Client: The target is HsaB, the reductase subunit of a flavin-dependent monooxygenase from Pseudomonadota: MNDQVSSDVFRHAMTCFASGITAVTTYEERVPSGLIATSVCSLSADPATILVCVNKTASAHDVILRTRRFAVNLLSAEQLAVAKRFTSLRGPERFDPAHWQAGELDVPTLSGAVVVFECQLANVYDGFTHSIIVGQIMQATVNDEGAADCLLWHHRDFARTVQQAA

The starting minibinder is: GVDIYEILEDMDWVMIMEIFPPVADAYMAKLAELGNNPSSEEKRQVLREQIRRYMEENGLTQDELHRRLFG

Predicted structure:
């Protein structure tokens, strides 16, 4: 039998995952593009690498492959408006110049993000609907010692971290 | 007005399938009909067509769909 889990079961199960919200961003000739992504995880400490699953329909997908660089911006709980701008506006309009600036690798970096990784593209693997994009972390910024709560995606909606009581 | 096509093309797939099941399911079904390894542009065109059909079948403008999904 070649049946797999049904789309409904898979979809329902995925709503239960609490995932950090990131903006994965790049420039091409200083035109910013990017997407909101939840499929991000560490890969290796040596070299320092991160993995991001990027939807092949995203405009930034092909740009990352061409420019071979990108940023991963971990949004804080106070940056819901940044994420919502990506669902309300298109193209470069999503990048409010009050919040975005060029980083060391000439990629868009988000002011006030919990973490910003600036990455050089290391590898790309086919993930059917996504590309599995591996980046070597060339620059890392941790805002406020990483103390801010993160913006999350959970139960089909935006959520935030809350620290456990001591 | 919003450009619902660009917004949805640029969203994370997991988020799309959670907020917009009918189009996500139709997109995957159409991709399965295509040959192996459709290009990113072919995938975008398939997705745009499914969004267009959904709006037509339900009598929705782009703004109305945006409100249903994000409002």
């Amino acid at each position: 039998m070649n049946d797999q889990v049904s789309s409904d079961v898979f979809r329902h199960a995925m709503t239960c995952f609490a995932s950090g919200i990131t903006a994965v961003t790049t420039y091409e000739e200083r035109v910013p593009s990017g997407l909101i992504a939840t499929s991000v995880c560490s890969l290796s400490a040596d070299p320092a690498t991160i993995l991001v699953c990027v939807n092949k329909t995203a405009s930034a997908h092909d740009v990352i492959l061409r420019t071979r660089r990108f940023a991963v911006n971990l949004l804080s709980a106070e940056q819901l408006a940044v994420a919502k701008r990506f669902t309300s506006l298109r193209g470069p309009e999503r990048f409010d110049p009050a919040h975005w600036q060029a980083g060391e690798l000439d990629v868009p970096t988000l002011s006030g993000a919990v973490v910003v990784f600036e990455c050089q593209l290391a590898n790309v693997y086919d993930g059917f609907t996504h590309s599995i994009i591996v980046g070597q972390i060339m620059q890392a910024t941790v805002n406020d010692e990483g103390a801010a709560d993160c913006l999350l995606w959970h139960h089909r909606d935006f959520a935030r971290t809350v620290q456990q009581a001591a | 007005g919003v450009d619902i096509y660009e917004i949805l093309e640029d969203m994370d797939w997991v988020m799309i399938m959670e907020i917009f099941p009918p189009v996500a399911d139709a997109y995957m079904a159409k991709l399965a009909e295509l040959g192996n390894n459709p290009s990113s542009e072919e995938k975008r065109q398939v997705l745009r067509e499914q969004i267009r059909r959904y709006m037509e079948e339900n009598g929705l403008t782009q703004d109305e769909l945006h409100r249903r999904l994000f409002g």

Consultant: All structures and binding outcomes here are computed predictions, not measurements.

Client: Do E18L and S40H make this a weaker binder?

Consultant: Yes, predicted to be far weaker. The binder's E18 hydrogen-bonds to target W153 and lies against T15 and R156, while its S40 bonds to the target's K56 backbone. Leucine cannot form that bond and histidine may crowd its site, but the variant has no reliable pose to check. The start remains the reference.

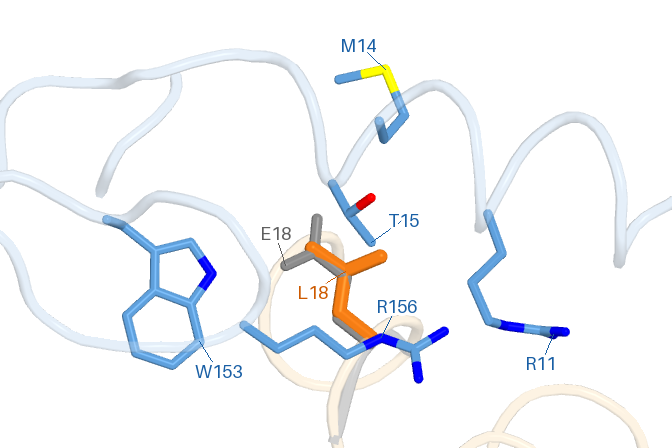
E18L near target T15, W153 and R156, with the old side chain gray, the new orange and target residues blue. Throughout, dashed lines are the polar contacts of just the one model drawn; the text follows the consensus of the predictions, so the two can differ.

Client: Does M17A help or hurt?

Consultant: Neither, in the prediction. Alanine still touches target R11 but loses methionine's packing on F10 and M14 and the backbone bond to R11. Binder D12 also loses its bond to target T38. These contacts seem dispensable, though the reference stays.

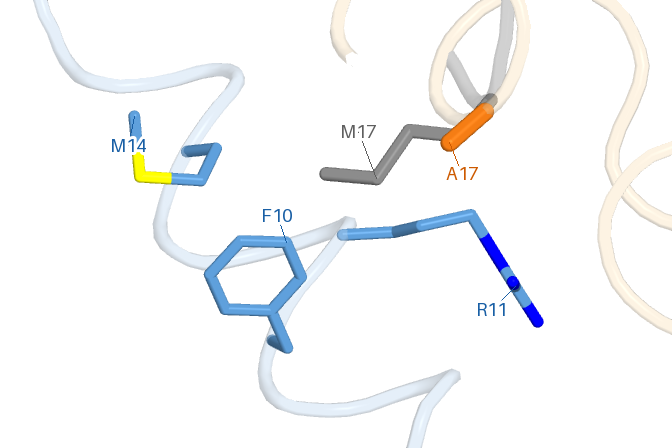
M17A beside target F10, R11 and M14.

Client: Say whether E9D with Y27S hurts or helps binding.

Consultant: It hurts predicted binding. Binder E9 uses its backbone to bond with target T57 and A58, and binder Y27 only grazes T57. Aspartate and serine might destabilize their helices, but the placement is too uncertain to tell.

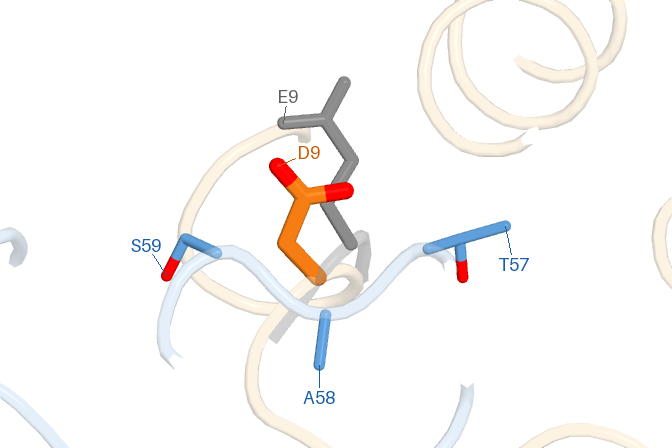
E9D beside target T57, A58 and S59.

Client: Does D10E with H66F retain, exceed or fall short of the reference's binding?

Consultant: It is predicted to fall short, with no dependable pose. Binder D10 hydrogen-bonds to target S59 and forms a salt bridge with R94, an arrangement the longer glutamate may overshoot. Phenylalanine cannot replace binder H66's bond to the target's T87 backbone. Either could be responsible.

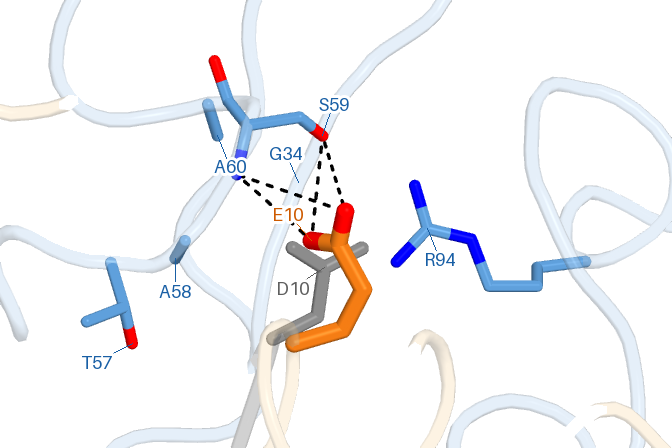
D10E near target S59 and R94.

Client: Could I7R and R44W cost the binder some grip?

Consultant: Yes, the modelled grip loosens greatly, and the docking becomes uncertain. I7R puts a charge where the binder packs against target T87 and S88. R44W replaces an arginine that bonds to the target's K56 and T57 backbone and pairs with D62. Both look costly.

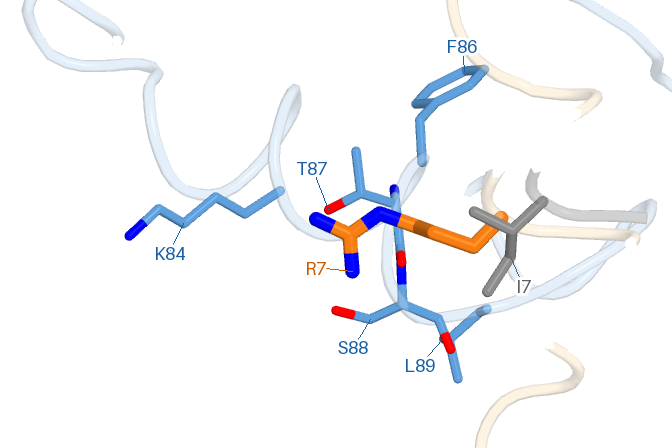
I7R near target T87 and S88, with the variant laid onto the earlier design's pose.

Client: Do E6Q and M17Q weaken the binder?

Consultant: No, predicted binding is about the same, so the reference stands. Binder Q6 rests on target R90 as glutamate did. Q17 keeps the backbone bond to target R11 without methionine's packing, again suggesting that this packing matters little.

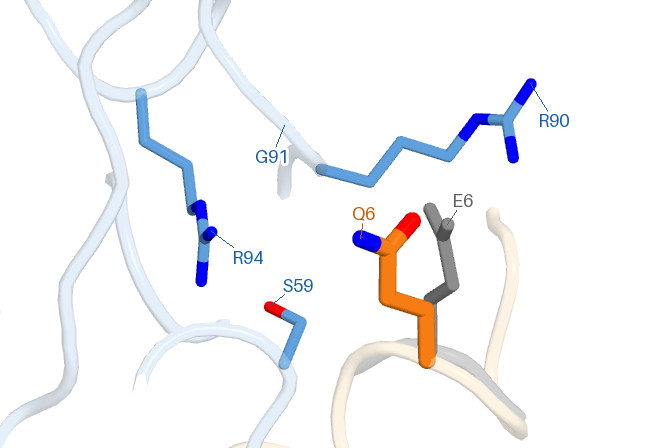
E6Q near target R90 and R94.

Client: Does M17V with H66S help or hurt?

Consultant: It hurts badly in the model, leaving no trustworthy pose. Serine may be too short to reach the target's T87 backbone as H66 does. Binder position 17 tolerates alanine and glutamine, but branched valine suits helices less well, so it remains a suspect too.

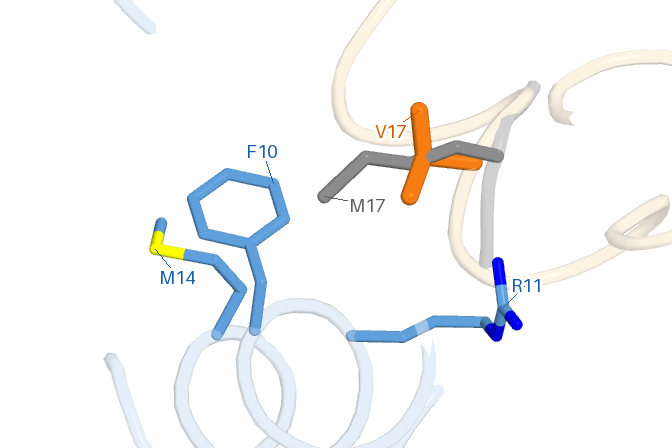
M17V beside target F10, R11 and M14.

Client: Tell me whether D25N with S40E hurts or helps.

Consultant: It is predicted to hurt. Neutralizing binder D25 would ease repulsion from target D8 but forfeit a salt bridge with R11. S40E could disturb the bond to the target's K56 backbone and bring an acid near D62. Without a settled pose, these are only possibilities.

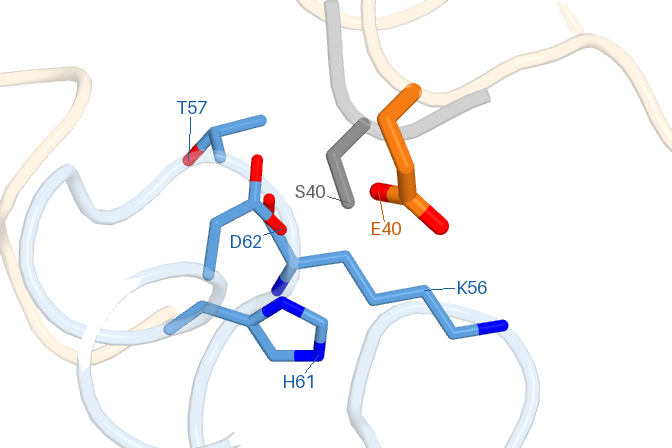
S40E near target K56, H61 and D62.

Client: Does D12N with D25Y match, beat or trail the reference?

Consultant: It trails far behind in computed binding and cannot be placed reliably. Binder D12 hydrogen-bonds to target T38, which asparagine might do less well. Tyrosine at 25 again removes the charge that pairs with target R11, and adds bulk.

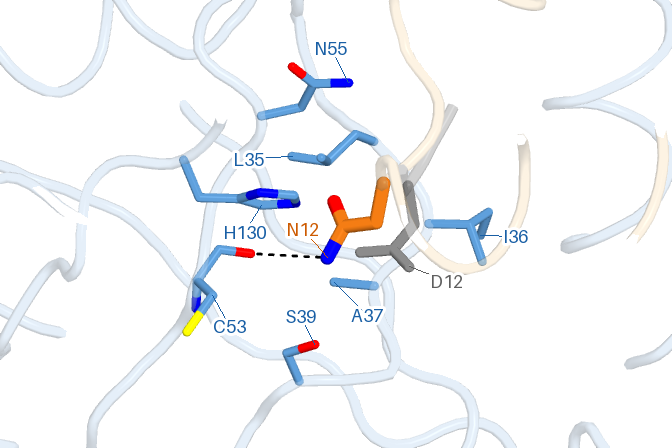
D12N near target I36, A37, S39 and N55.

Client: Could D3H and E18Q loosen the grip?

Consultant: No, the predicted grip tightens, and this becomes the reference. Binder H3 stays against target R90 without the salt bridge. Q18 keeps glutamate's contacts and adds a bond to the target's M14 backbone, plausibly because an amide can donate hydrogen bonds. Binder D12 engages target T38 more closely and binder M15 reaches target I21, while the binder's M11 and R44 lose their links to target N55 and D62, respectively. The mutations' contributions cannot be separated.

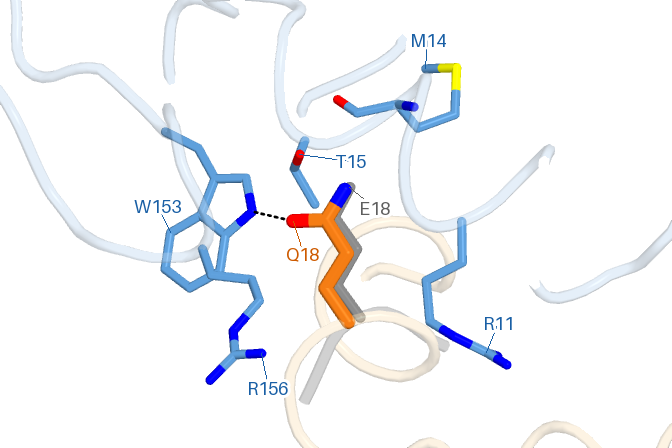
E18Q among target M14, T15, W153 and R156.

Client: Do I19L and P38L make it a weaker binder?

Consultant: No, a stronger one by prediction, and both carry forward. Binder L19 packs against target W153 as isoleucine did, and the binder's loop position 38 has no persistent target contact before or after. The contacts do not explain the gain.

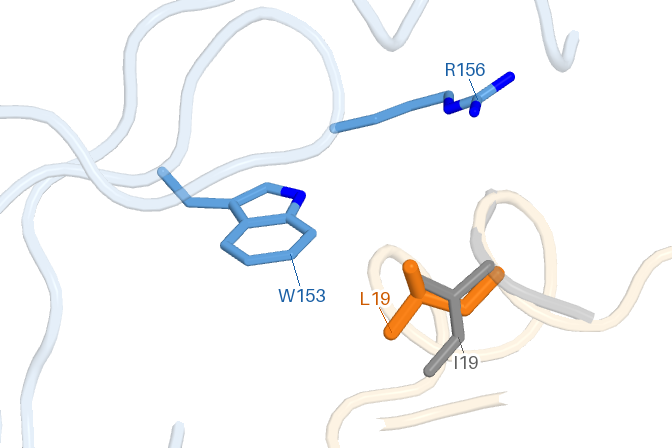
I19L near target W153 and R156.

Client: Does L19M with R44E help or hurt?

Consultant: It hurts predicted binding severely, and no clear pose emerges. Methionine is a more flexible partner for target W153. Glutamate at 44 cannot donate arginine's bond to the target's T57 backbone and may repel D62. The charge reversal seems the likelier cause, but is not tested alone.

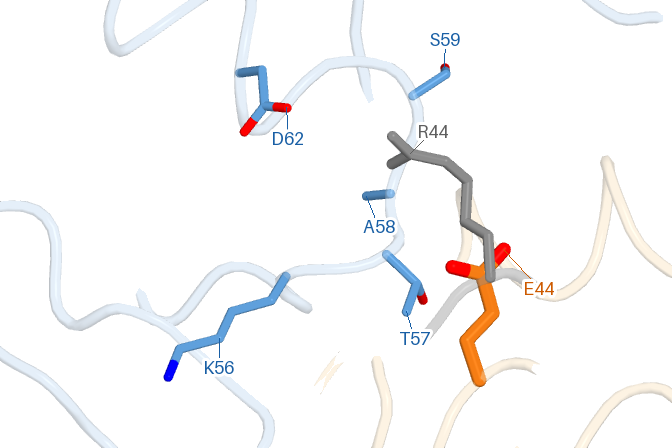
R44E near target T57, A58 and D62.

Client: Say whether P21I hurts or helps.

Consultant: It hurts, according to the model. Binder position 21 still touches target R11, and binder R44 gains a bond to the target's A58 backbone, but binder M15 loses target I36. Proline's rigidity may help position the neighboring helix that carries M15.

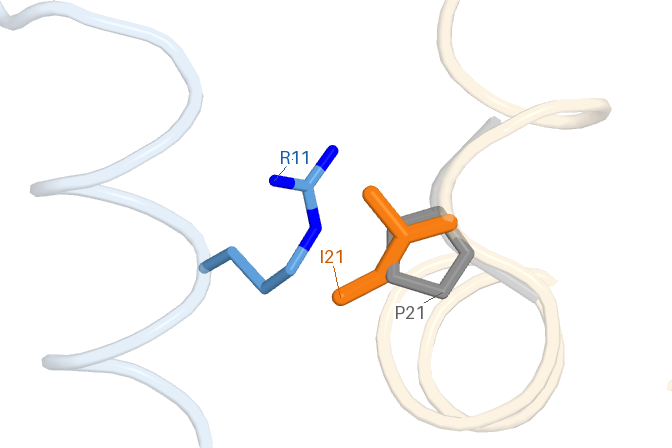
P21I beside target R11.

Client: Does K43Y retain, exceed or fall short of the reference's binding?

Consultant: It exceeds it in the prediction and becomes the reference. Both residues pack on target K56, but tyrosine offers a broad, neutral ring, which probably suits that lysine better than another positive charge. The binder's E9, D10 and V14 gain packing on target T57, R94 and M14, respectively, although E9 loses its backbone bond to A58.

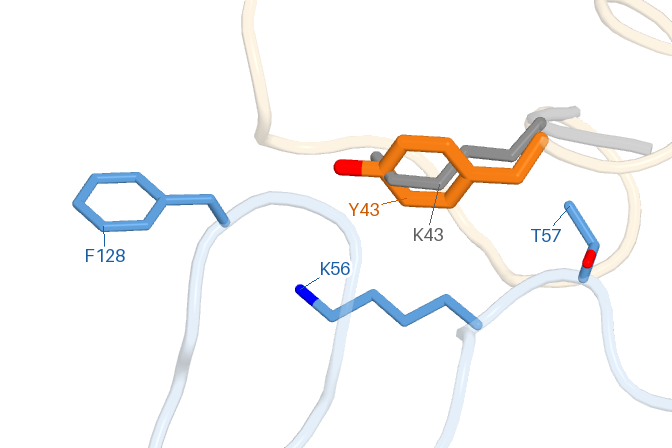
K43Y near target K56, T57 and F128.

Client: Could Q18Y cost some grip?

Consultant: Yes, the computed grip loosens, so Q18 stays. Tyrosine spreads onto target R11 and M14 and bonds to the M14 and T15 backbone, but the binder's hydrogen bonds to W153 and R156 disappear. Extra packing apparently does not make up for them.

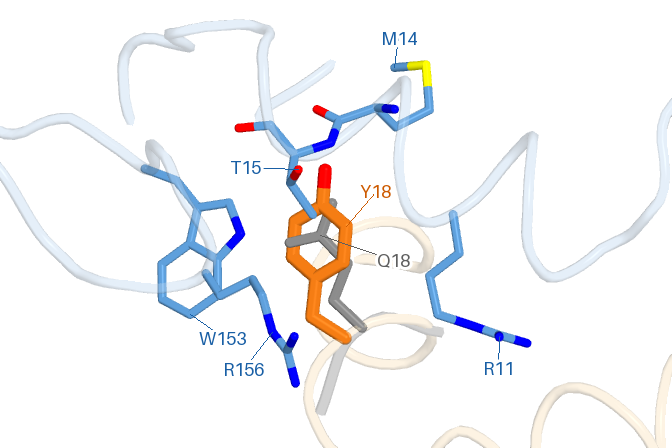
Q18Y among target R11, M14, T15, W153 and R156.

Client: Do S40W and R44M weaken the binder?

Consultant: Yes, predicted binding is far weaker. Binder S40 bonds to target H61, D62 and the K56 backbone, whereas tryptophan merely rests on D62. Binder R44 bonds to the target's T57 and A58 backbone, whereas methionine just brushes T57. Losing this polar network probably explains the drop.

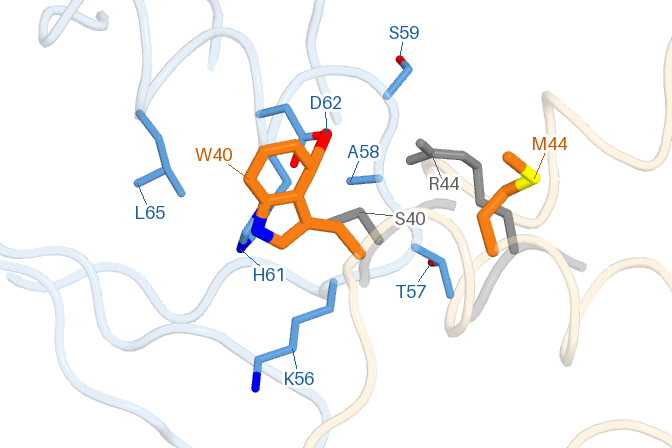
S40W and R44M near target K56, T57, A58, H61 and D62.

Client: Which design is best overall?

Consultant: The one carrying D3H, E18Q, I19L, P38L and K43Y, predicted to bind far better than the start, with a confidently modelled interface: GVHIYEILEDMDWVMIMQLFPPVADAYMAKLAELGNNLSSEEYRQVLREQIRRYMEENGLTQDELHRRLFG

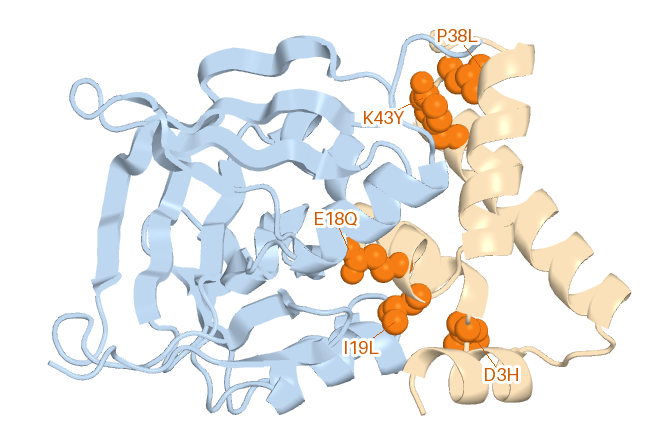
The final complex, with the target pale blue, the binder pale orange and side chains that differ from the start as orange spheres.

Client: What does this target want from a binder?

Consultant: The predictions favor hydrogen bonds along the target's stretch from K56 to D62, supplied by a small serine at binder position 40, arginine at 44 and aspartate at 10, with tyrosine at 43 against K56. Around target W153, they favor glutamine at 18 and hydrophobic M15 and L19, with proline at 21 nearby. The best design also keeps its D12 at target T38, D25 at R11, and I7 and H66 at T87. Binder positions 6 and 17 look more forgiving.

The predictions argue against tyrosine at 18 and isoleucine at 21. Bulk at 40, replacing R44 or H66, and neutralizing D25 also look risky, though that evidence comes only from paired mutations.